Student: Which surface of the target does this binder cover? The target is the S-layer homology domain-containing protein from Lysinibacillus sphaericus.

Target sequence: MASAAGFSDVAGNDHEVAINALADAGIINGYADGSFKPNQTINRGQVVKLLGRYLEAQGQEIPADWNSKQRFNDLPVTAEEELVKYAALAKDAGVFNGSNGNLNASQTMQRQQMAVVLVRAIKE

Starting design, a minibinder of 83 residues: MSREKRLLNEFLDDVIDAWIEADNKGDEKLFIDSVKKIFEKYKKKLGSRDIAIRFLSIALEKLDLSKEYKKLLKKVRNYIASQ

Predicted structure:
């Protein structure tokens, strides 16, 4: 499936290039109806997990101390396992540093903003 | 990674976070105020006004902010540089 990632709802969007690049790389997916839903909300925890899964698929290893070394003030190692693992991976890889020591997993953004966050993380 | 490169990455993350918050609230003044605070934070950490201004210019060049917020960042960078 070539360059016409073909999302029905991103033409003219300020972030169209970023959205299409991530889709072409297989990092983000649209919906079965062919839409991307750029204004739909997602939270930072979901973004971190997506980034972590991508990094792991690229061959980076989950840090051995993911469950014993707390990396963000608001994310105890006893929290959701997938989040703790991928937050550790992203933090140690230097691509997701949080804000003032916090992950802020429940903080929301739009999917078009997620595309900007992800492109920056991956291009580093 | 050099200390300056690490601080640049943190700076760029801070600007993205400020953009997301302001954009979600529809509050451009909040973005302006946040960028000024971010500038002062990194001016202090870097010990250099000129390097911190360069960080603003890099953010303007590299970050894929929405069109309105990119224009706003440029105005704030120019304001700060003129002070």
């Amino acid at each position: 499936m070539a360059s016409a990632a073909g999302f029905s709802d991103v033409a003219g969007n300020d972030h169209e290039v970023a959205i299409n690049a991530l889709a072409d790389a297989g990092i983000i997916n649209g919906y079965a109806d062919g839409s991307f839903k750029p204004n739909q909300t997602i939270n930072r925890g979901q973004v971190v997990k997506l980034l972590g899964r991508y990094l792991e698929a690229q061959g980076q290893e989950i840090p051995a101390d993911w469950n014993s070394k707390q990396r963000f003030n608001d994310l105890p190692v006893t929290a959701e396992e997938e989040l703790v693992k991928y937050a550790a991976l992203a933090k140690d890889a230097g691509v997701f540093n949080g804000s003032n020591g916090n992950l802020n997993a429940s903080q929301t953004m739009q999917r078009q903003q997620m595309a900007v966050v992800l492109v920056r993380a991956i291009k580093e | 990674m050099s200390r300056e490169k690490r601080l640049l990455n943190e700076f760029l993350d801070d600007v993205i976070d400020a953009w997301i918050e302001a954009d979600n609230k529809g509050d451009e003044k909040l973005f302006i105020d946040s960028v000024k605070k971010i500038f002062e934070k990194y001016k202090k950490k870097l010990g250099s006004r000129d390097i911190a201004i360069r960080f603003l210019s890099i953010a303007l060049e590299k970050l894929d902010l929405s069109k309105e917020y990119k224009k706003l960042l440029k105005k704030v960078r120019n304001y700060i540089a003129s002070q």

Tutor: It covers the target helix bearing Q113, V116 and R120, the loop around N97, and nearby M109, R44, D14 and H15. The binder's first helix makes most of the contacts, helped by the stretch from L63 to K67. All structures and binding outcomes here are computed, not measured.

Student: Would L65S with K67H be a predicted gain or loss for binding?

Tutor: A loss. Binder K67 packs and forms a salt bridge with target D14, whereas histidine, shorter and mostly neutral, keeps only the backbone hydrogen bond. Position 65 grazes target H15 either way. The lost charge pair is a plausible cause, though contacts also shift elsewhere.

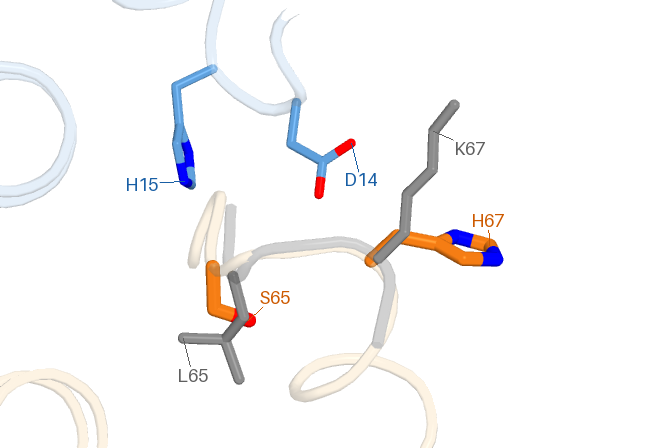
K67H and L65S near target D14 and H15, with old side chains gray, new ones orange and target residues blue. In every panel, a dashed line is a polar contact in that particular model; the text follows the consensus of the predictions, so the two can differ.

Student: Do K5P and N24E make this a better binder in the model?

Tutor: No, a worse one. Binder N24 hydrogen-bonds to target Q113 and the T108 backbone; glutamate makes neither bond. Position 5 has no steady contact before or after, but proline could disturb the first helix.

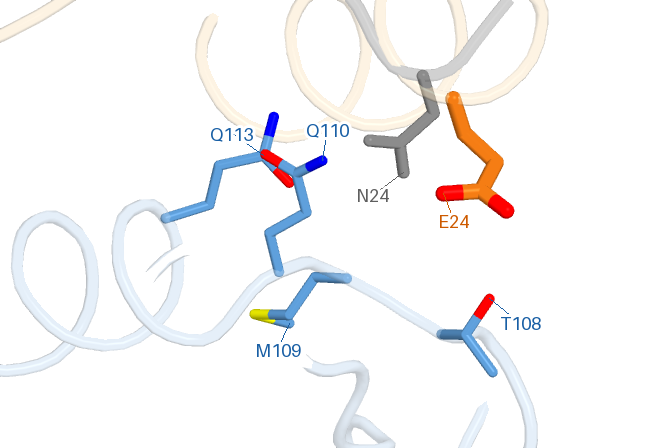
N24E beside target T108, M109, Q110 and Q113.

Student: What is the predicted verdict on L12N with D64N: tighter, looser or the same?

Tutor: Much looser, with no reliable bound structure. In the starting design, L12 rests on target R120, while D64 hydrogen-bonds to target H15 and packs against V116. One mutation removes a hydrophobic side chain and the other a charge; either could matter.

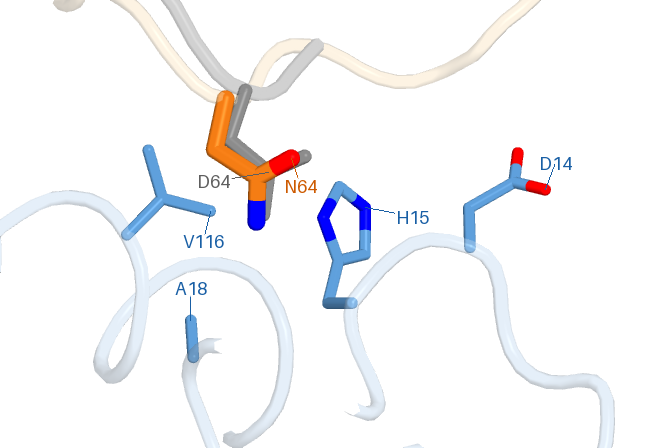
D64N among target D14, H15, A18 and V116.

Student: Is D13H with D64N expected to bring a gain or a loss?

Tutor: A large loss. Binder D13 has a salt bridge to target R120 and a hydrogen bond to N97; histidine trades both for a bond to target E124. Binder N64 retains only the backbone bond to target H15. Both acids may count, since they go together.

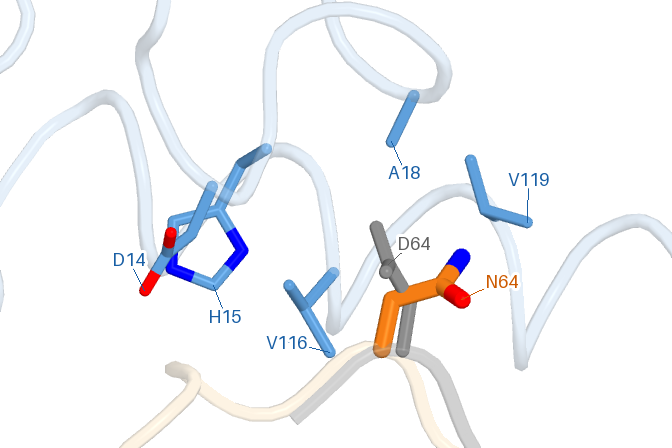
D64N with target D14, H15, A18, V116 and V119.

Student: Do I20D and K67Q improve predicted binding?

Tutor: No, they make it far worse, and the model cannot place the binder with confidence. Binder I20 packs against target M109 and Q113, where aspartate would probably be costly to shield from water. Glutamine at 67 also lacks the charge to pair with target D14.

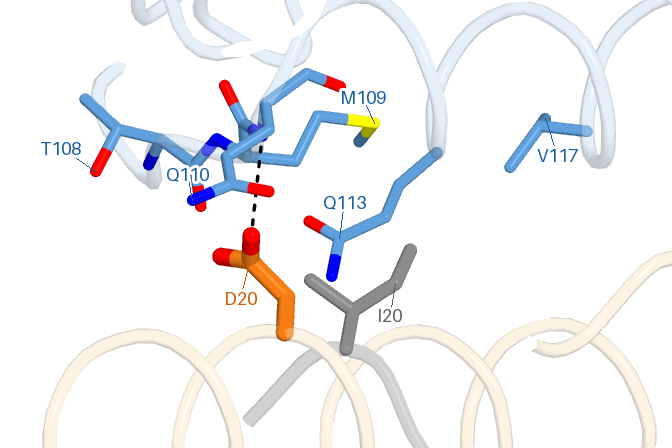
I20D facing target M109, Q113 and V117.

Student: Tighter, looser or the same for F39Y with E61N?

Tutor: Tighter, by prediction, so both are carried forward. Neither position steadily touches the target, before or after. Binder E10 and D13 gain contacts with target N97, while binder N9, N24 and D64 each lose a hydrogen bond. The contacts don't explain the improvement.

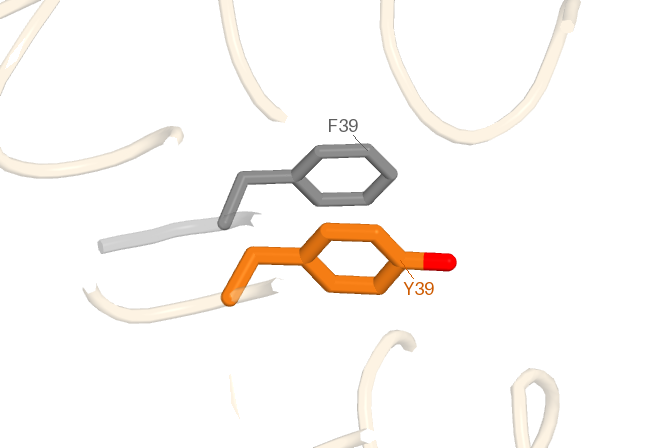
F39Y, with no target residue close enough to be drawn.

Student: Would E10A with D13E be a gain or a loss?

Tutor: A predicted gain, and both join the best design so far. Binder E13 keeps aspartate's salt bridge to target R120 and its bonds to N97. It adds a hydrogen bond to the target's G98 backbone and packs against F96, N97 and R120. Alanine at 10 only brushes target N97, where glutamate packed, so the longer reach at 13 is the likelier source.

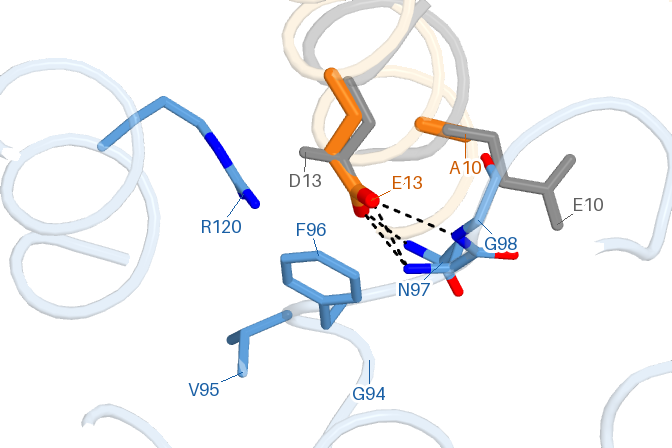
D13E and E10A by target F96, N97, G98 and R120.

Student: Do A10S and I20D make a better binder?

Tutor: No, a far worse one in the prediction, with no trustworthy pose. Binder A10 hardly touches target N97, whereas I20 sits against target M109 and Q113. Both steps containing I20D fare this way, which casts suspicion on the charge at 20.

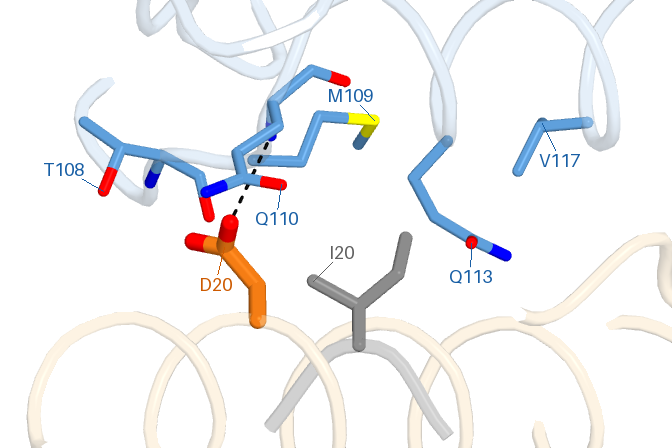
I20D near target T108, M109, Q110 and Q113.

Student: What is the modelled verdict on A10V with N24H?

Tutor: About the same, so neither is kept. Valine at 10 packs against target N97, which alanine only grazes, but histidine at 24 gives up the hydrogen bond to target Q113. The effects may cancel, or both may be small.

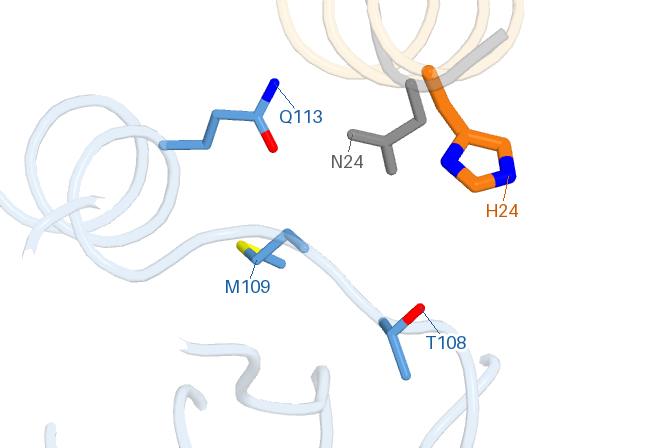
N24H beside target T108, M109 and Q113.

Student: Gain or loss for D17T with S66H?

Tutor: A predicted loss. Binder D17 forms a salt bridge with target R44, which short, neutral threonine scarcely reaches. Position 66 packs on target D14 either way, but its neighbor K67 loses its backbone bond and packing there. Both edges of the interface give something up.

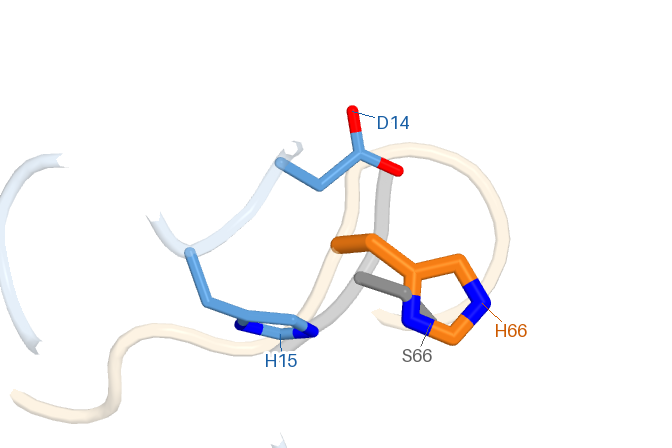
S66H next to target D14 and H15.

Student: Does the model favor L12I with L63Y?

Tutor: No, it finds the binder far worse. Both positions still pack on target R120, but binder I16 loses contact with target V117. Perhaps branching near the backbone at 12, or a bulky ring at 63, shifts how the helix sits.

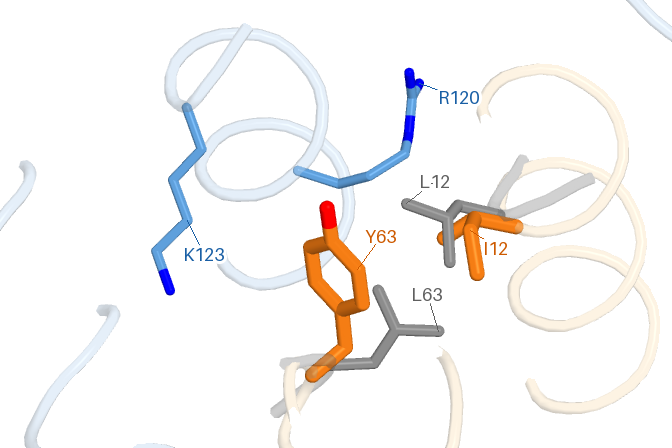
L63Y and L12I around target R120 and K123.

Student: Tighter, looser or the same with E13I and I20Y?

Tutor: Predicted to be much looser, and no dependable complex emerges. Isoleucine cannot supply binder E13's salt bridge to target R120 or its side-chain hydrogen bonding. Tyrosine at 20 may also be too large against target M109 and Q113.

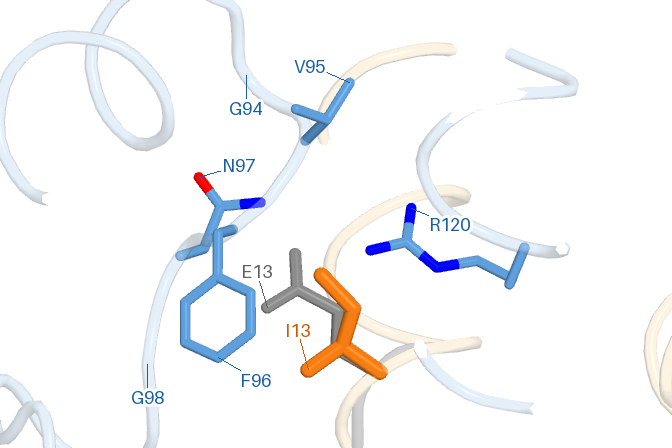
E13I, laid onto the earlier design's pose, with target F96, N97, G98 and R120.

Student: Would I16M with D17S help or hurt predicted binding?

Tutor: It hurts greatly. Binder I16 packs against target V116, V117 and R120, and methionine misses V116. Serine at 17 drops the salt bridge to target R44, while binder E13 stops packing on R120. Hydrophobic fit and charge pairing seem to suffer together.

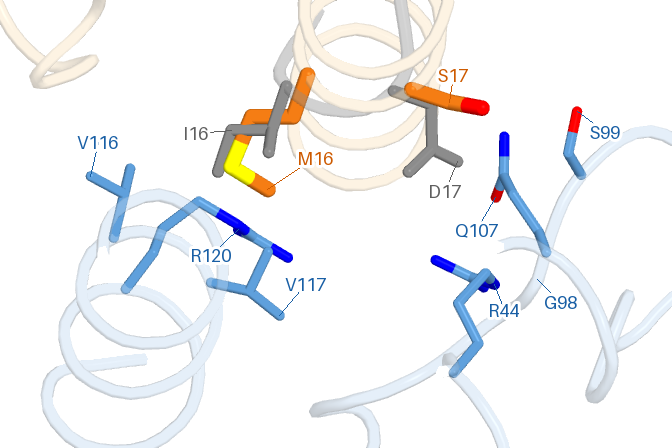
I16M and D17S with target R44, Q107, V116, V117 and R120.

Student: Do E13L and W19R make a better binder?

Tutor: No, a far worse one is predicted, with no credible placement. Leucine removes the acid that pairs with target R120. Binder W19 spreads its ring over target H15, Q113 and V116, and arginine would put a flexible, charged chain on that partly hydrophobic patch.

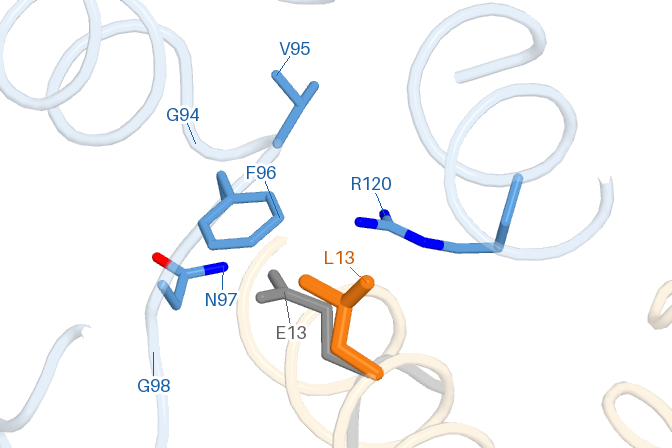
E13L, overlaid on the earlier design's pose, by target F96, N97, G98 and R120.

Student: What is the verdict on K5E with L63F?

Tutor: Much looser, the model says. In the best design so far, K5 forms a salt bridge with target E124, which glutamate loses. Phenylalanine at 63 still packs on target R120, but binder I16 leaves target V117, as in the step with L63Y. That repetition suggests a ring fits poorly here.

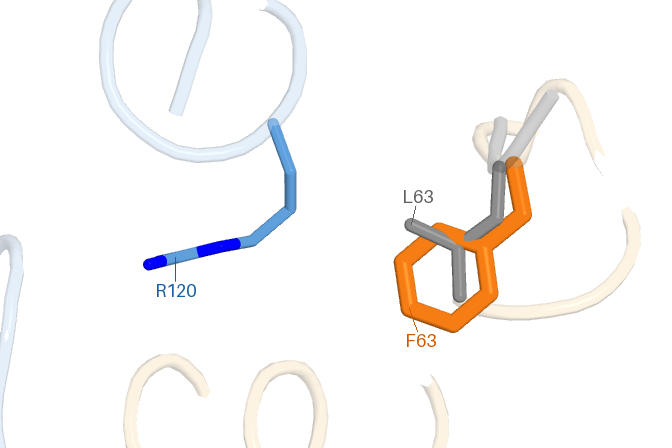
L63F against target R120.

Student: Is E13D with S66H a predicted gain or loss?

Tutor: A large loss. Aspartate at 13 keeps the salt bridge to target R120 but loses the packing and the hydrogen bonds to target N97 and G98. Position 66 still packs on target D14. S66H featured in a milder loss earlier, which suggests that length matters at 13 as well as charge.

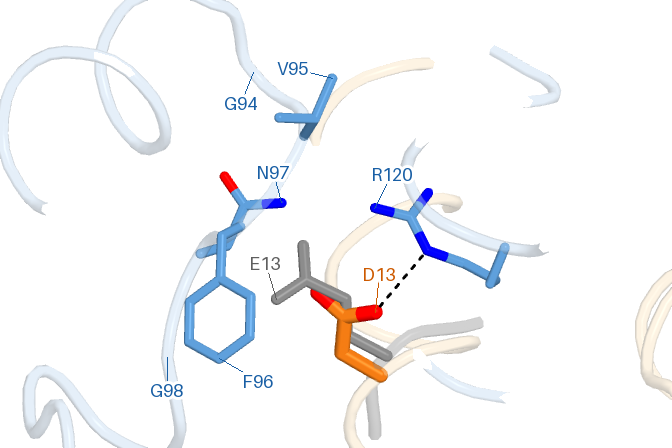
E13D with target F96, N97, G98 and R120.

Student: Do A10E and V76L make this a better binder?

Tutor: Yes, in the prediction they do, and both are kept. The restored glutamate at 10 packs against target N97, which alanine only skims. Position 76, in the binder's fourth helix, has no steady target contact with either residue. It might act through the fold, so the credit cannot be assigned.

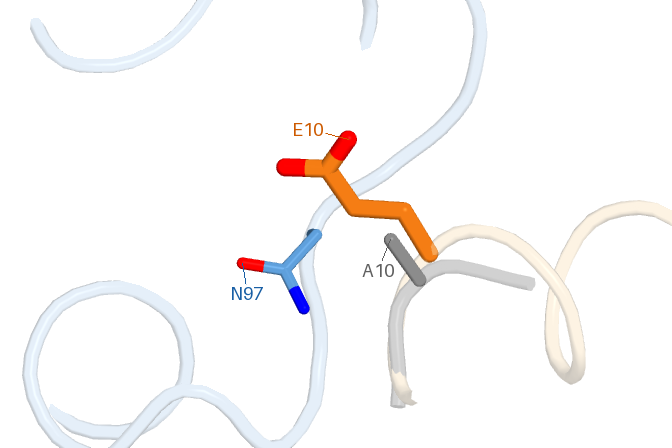
A10E beside target N97.

Student: Tighter, looser or the same for E13L with K67R?

Tutor: Much looser, as computed. Arginine at 67 adds a salt bridge to target D14, which lysine lacks in the best design so far. But leucine at 13 only packs on target G98, losing the hydrogen bonds and the R120 salt bridge. That loss probably dominates.

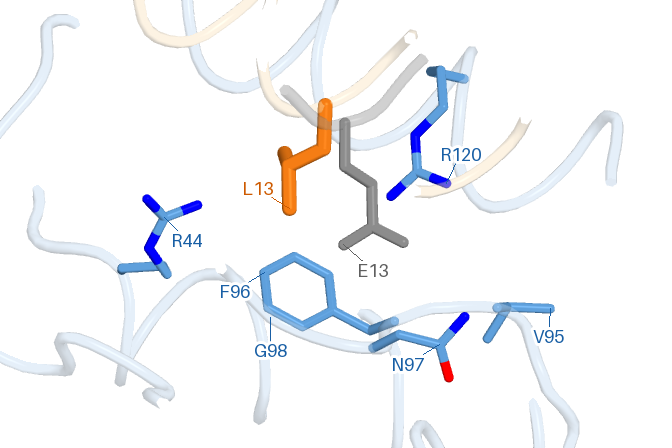
E13L among target R44, F96, N97, G98 and R120.

Student: Would the binder mutations D14E and K67E be a gain or a loss?

Tutor: A predicted loss. The binder's own D14 just brushes target G98, and glutamate there makes no steady contact. At 67, glutamate keeps the backbone bond to target D14 but loses the packing, plausibly because the two acids repel.

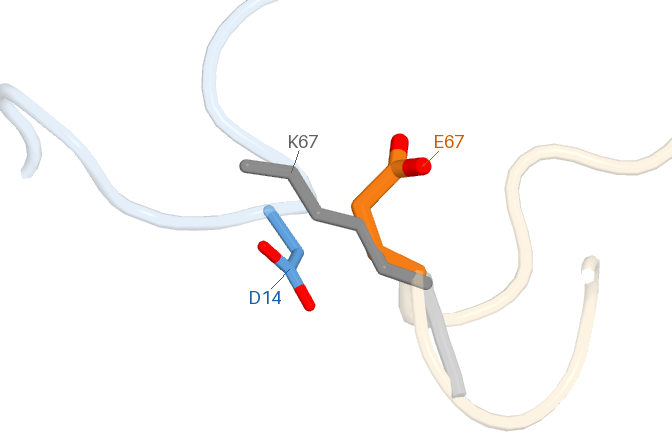
K67E opposite target D14.

Student: Which design is best overall?

Tutor: The one carrying D13E, F39Y, E61N and V76L, with position 10 back at glutamate. Its interface is modelled with confidence, and it is predicted to bind far better than the start.

Final design: MSREKRLLNEFLEDVIDAWIEADNKGDEKLFIDSVKKIYEKYKKKLGSRDIAIRFLSIALNKLDLSKEYKKLLKKLRNYIASQ

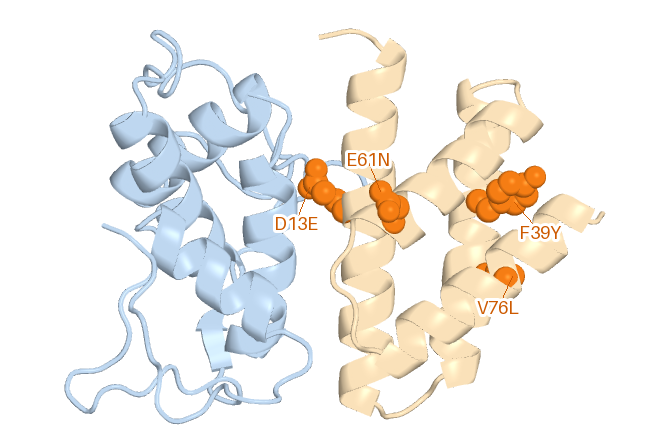
The whole final complex, with the target pale blue, the binder pale orange and side chains that differ from the start as orange spheres.

Student: What does this target want from a binder?

Tutor: Mutations came in pairs, so single-position lessons are inferences. Most clearly, the predictions favor glutamate at binder position 13, long enough to pair with target R120 while bonding to the N97 loop. They favor leucines at 12 and 63 against target R120, isoleucines at 16 and 20 over the target's V116, V117 and M109, and tryptophan at 19 across its H15, Q113 and V116.

Around that core, they favor binder D17 opposite target R44, D64 by target H15, N24 by target Q113 and E10 by target N97, with lysines at 5 and 67 facing the target's acidic E124 and D14. They disfavor a shorter or uncharged side chain at 13, charge at 19 or 20, aromatic rings at 63, and acids at 5 or 67.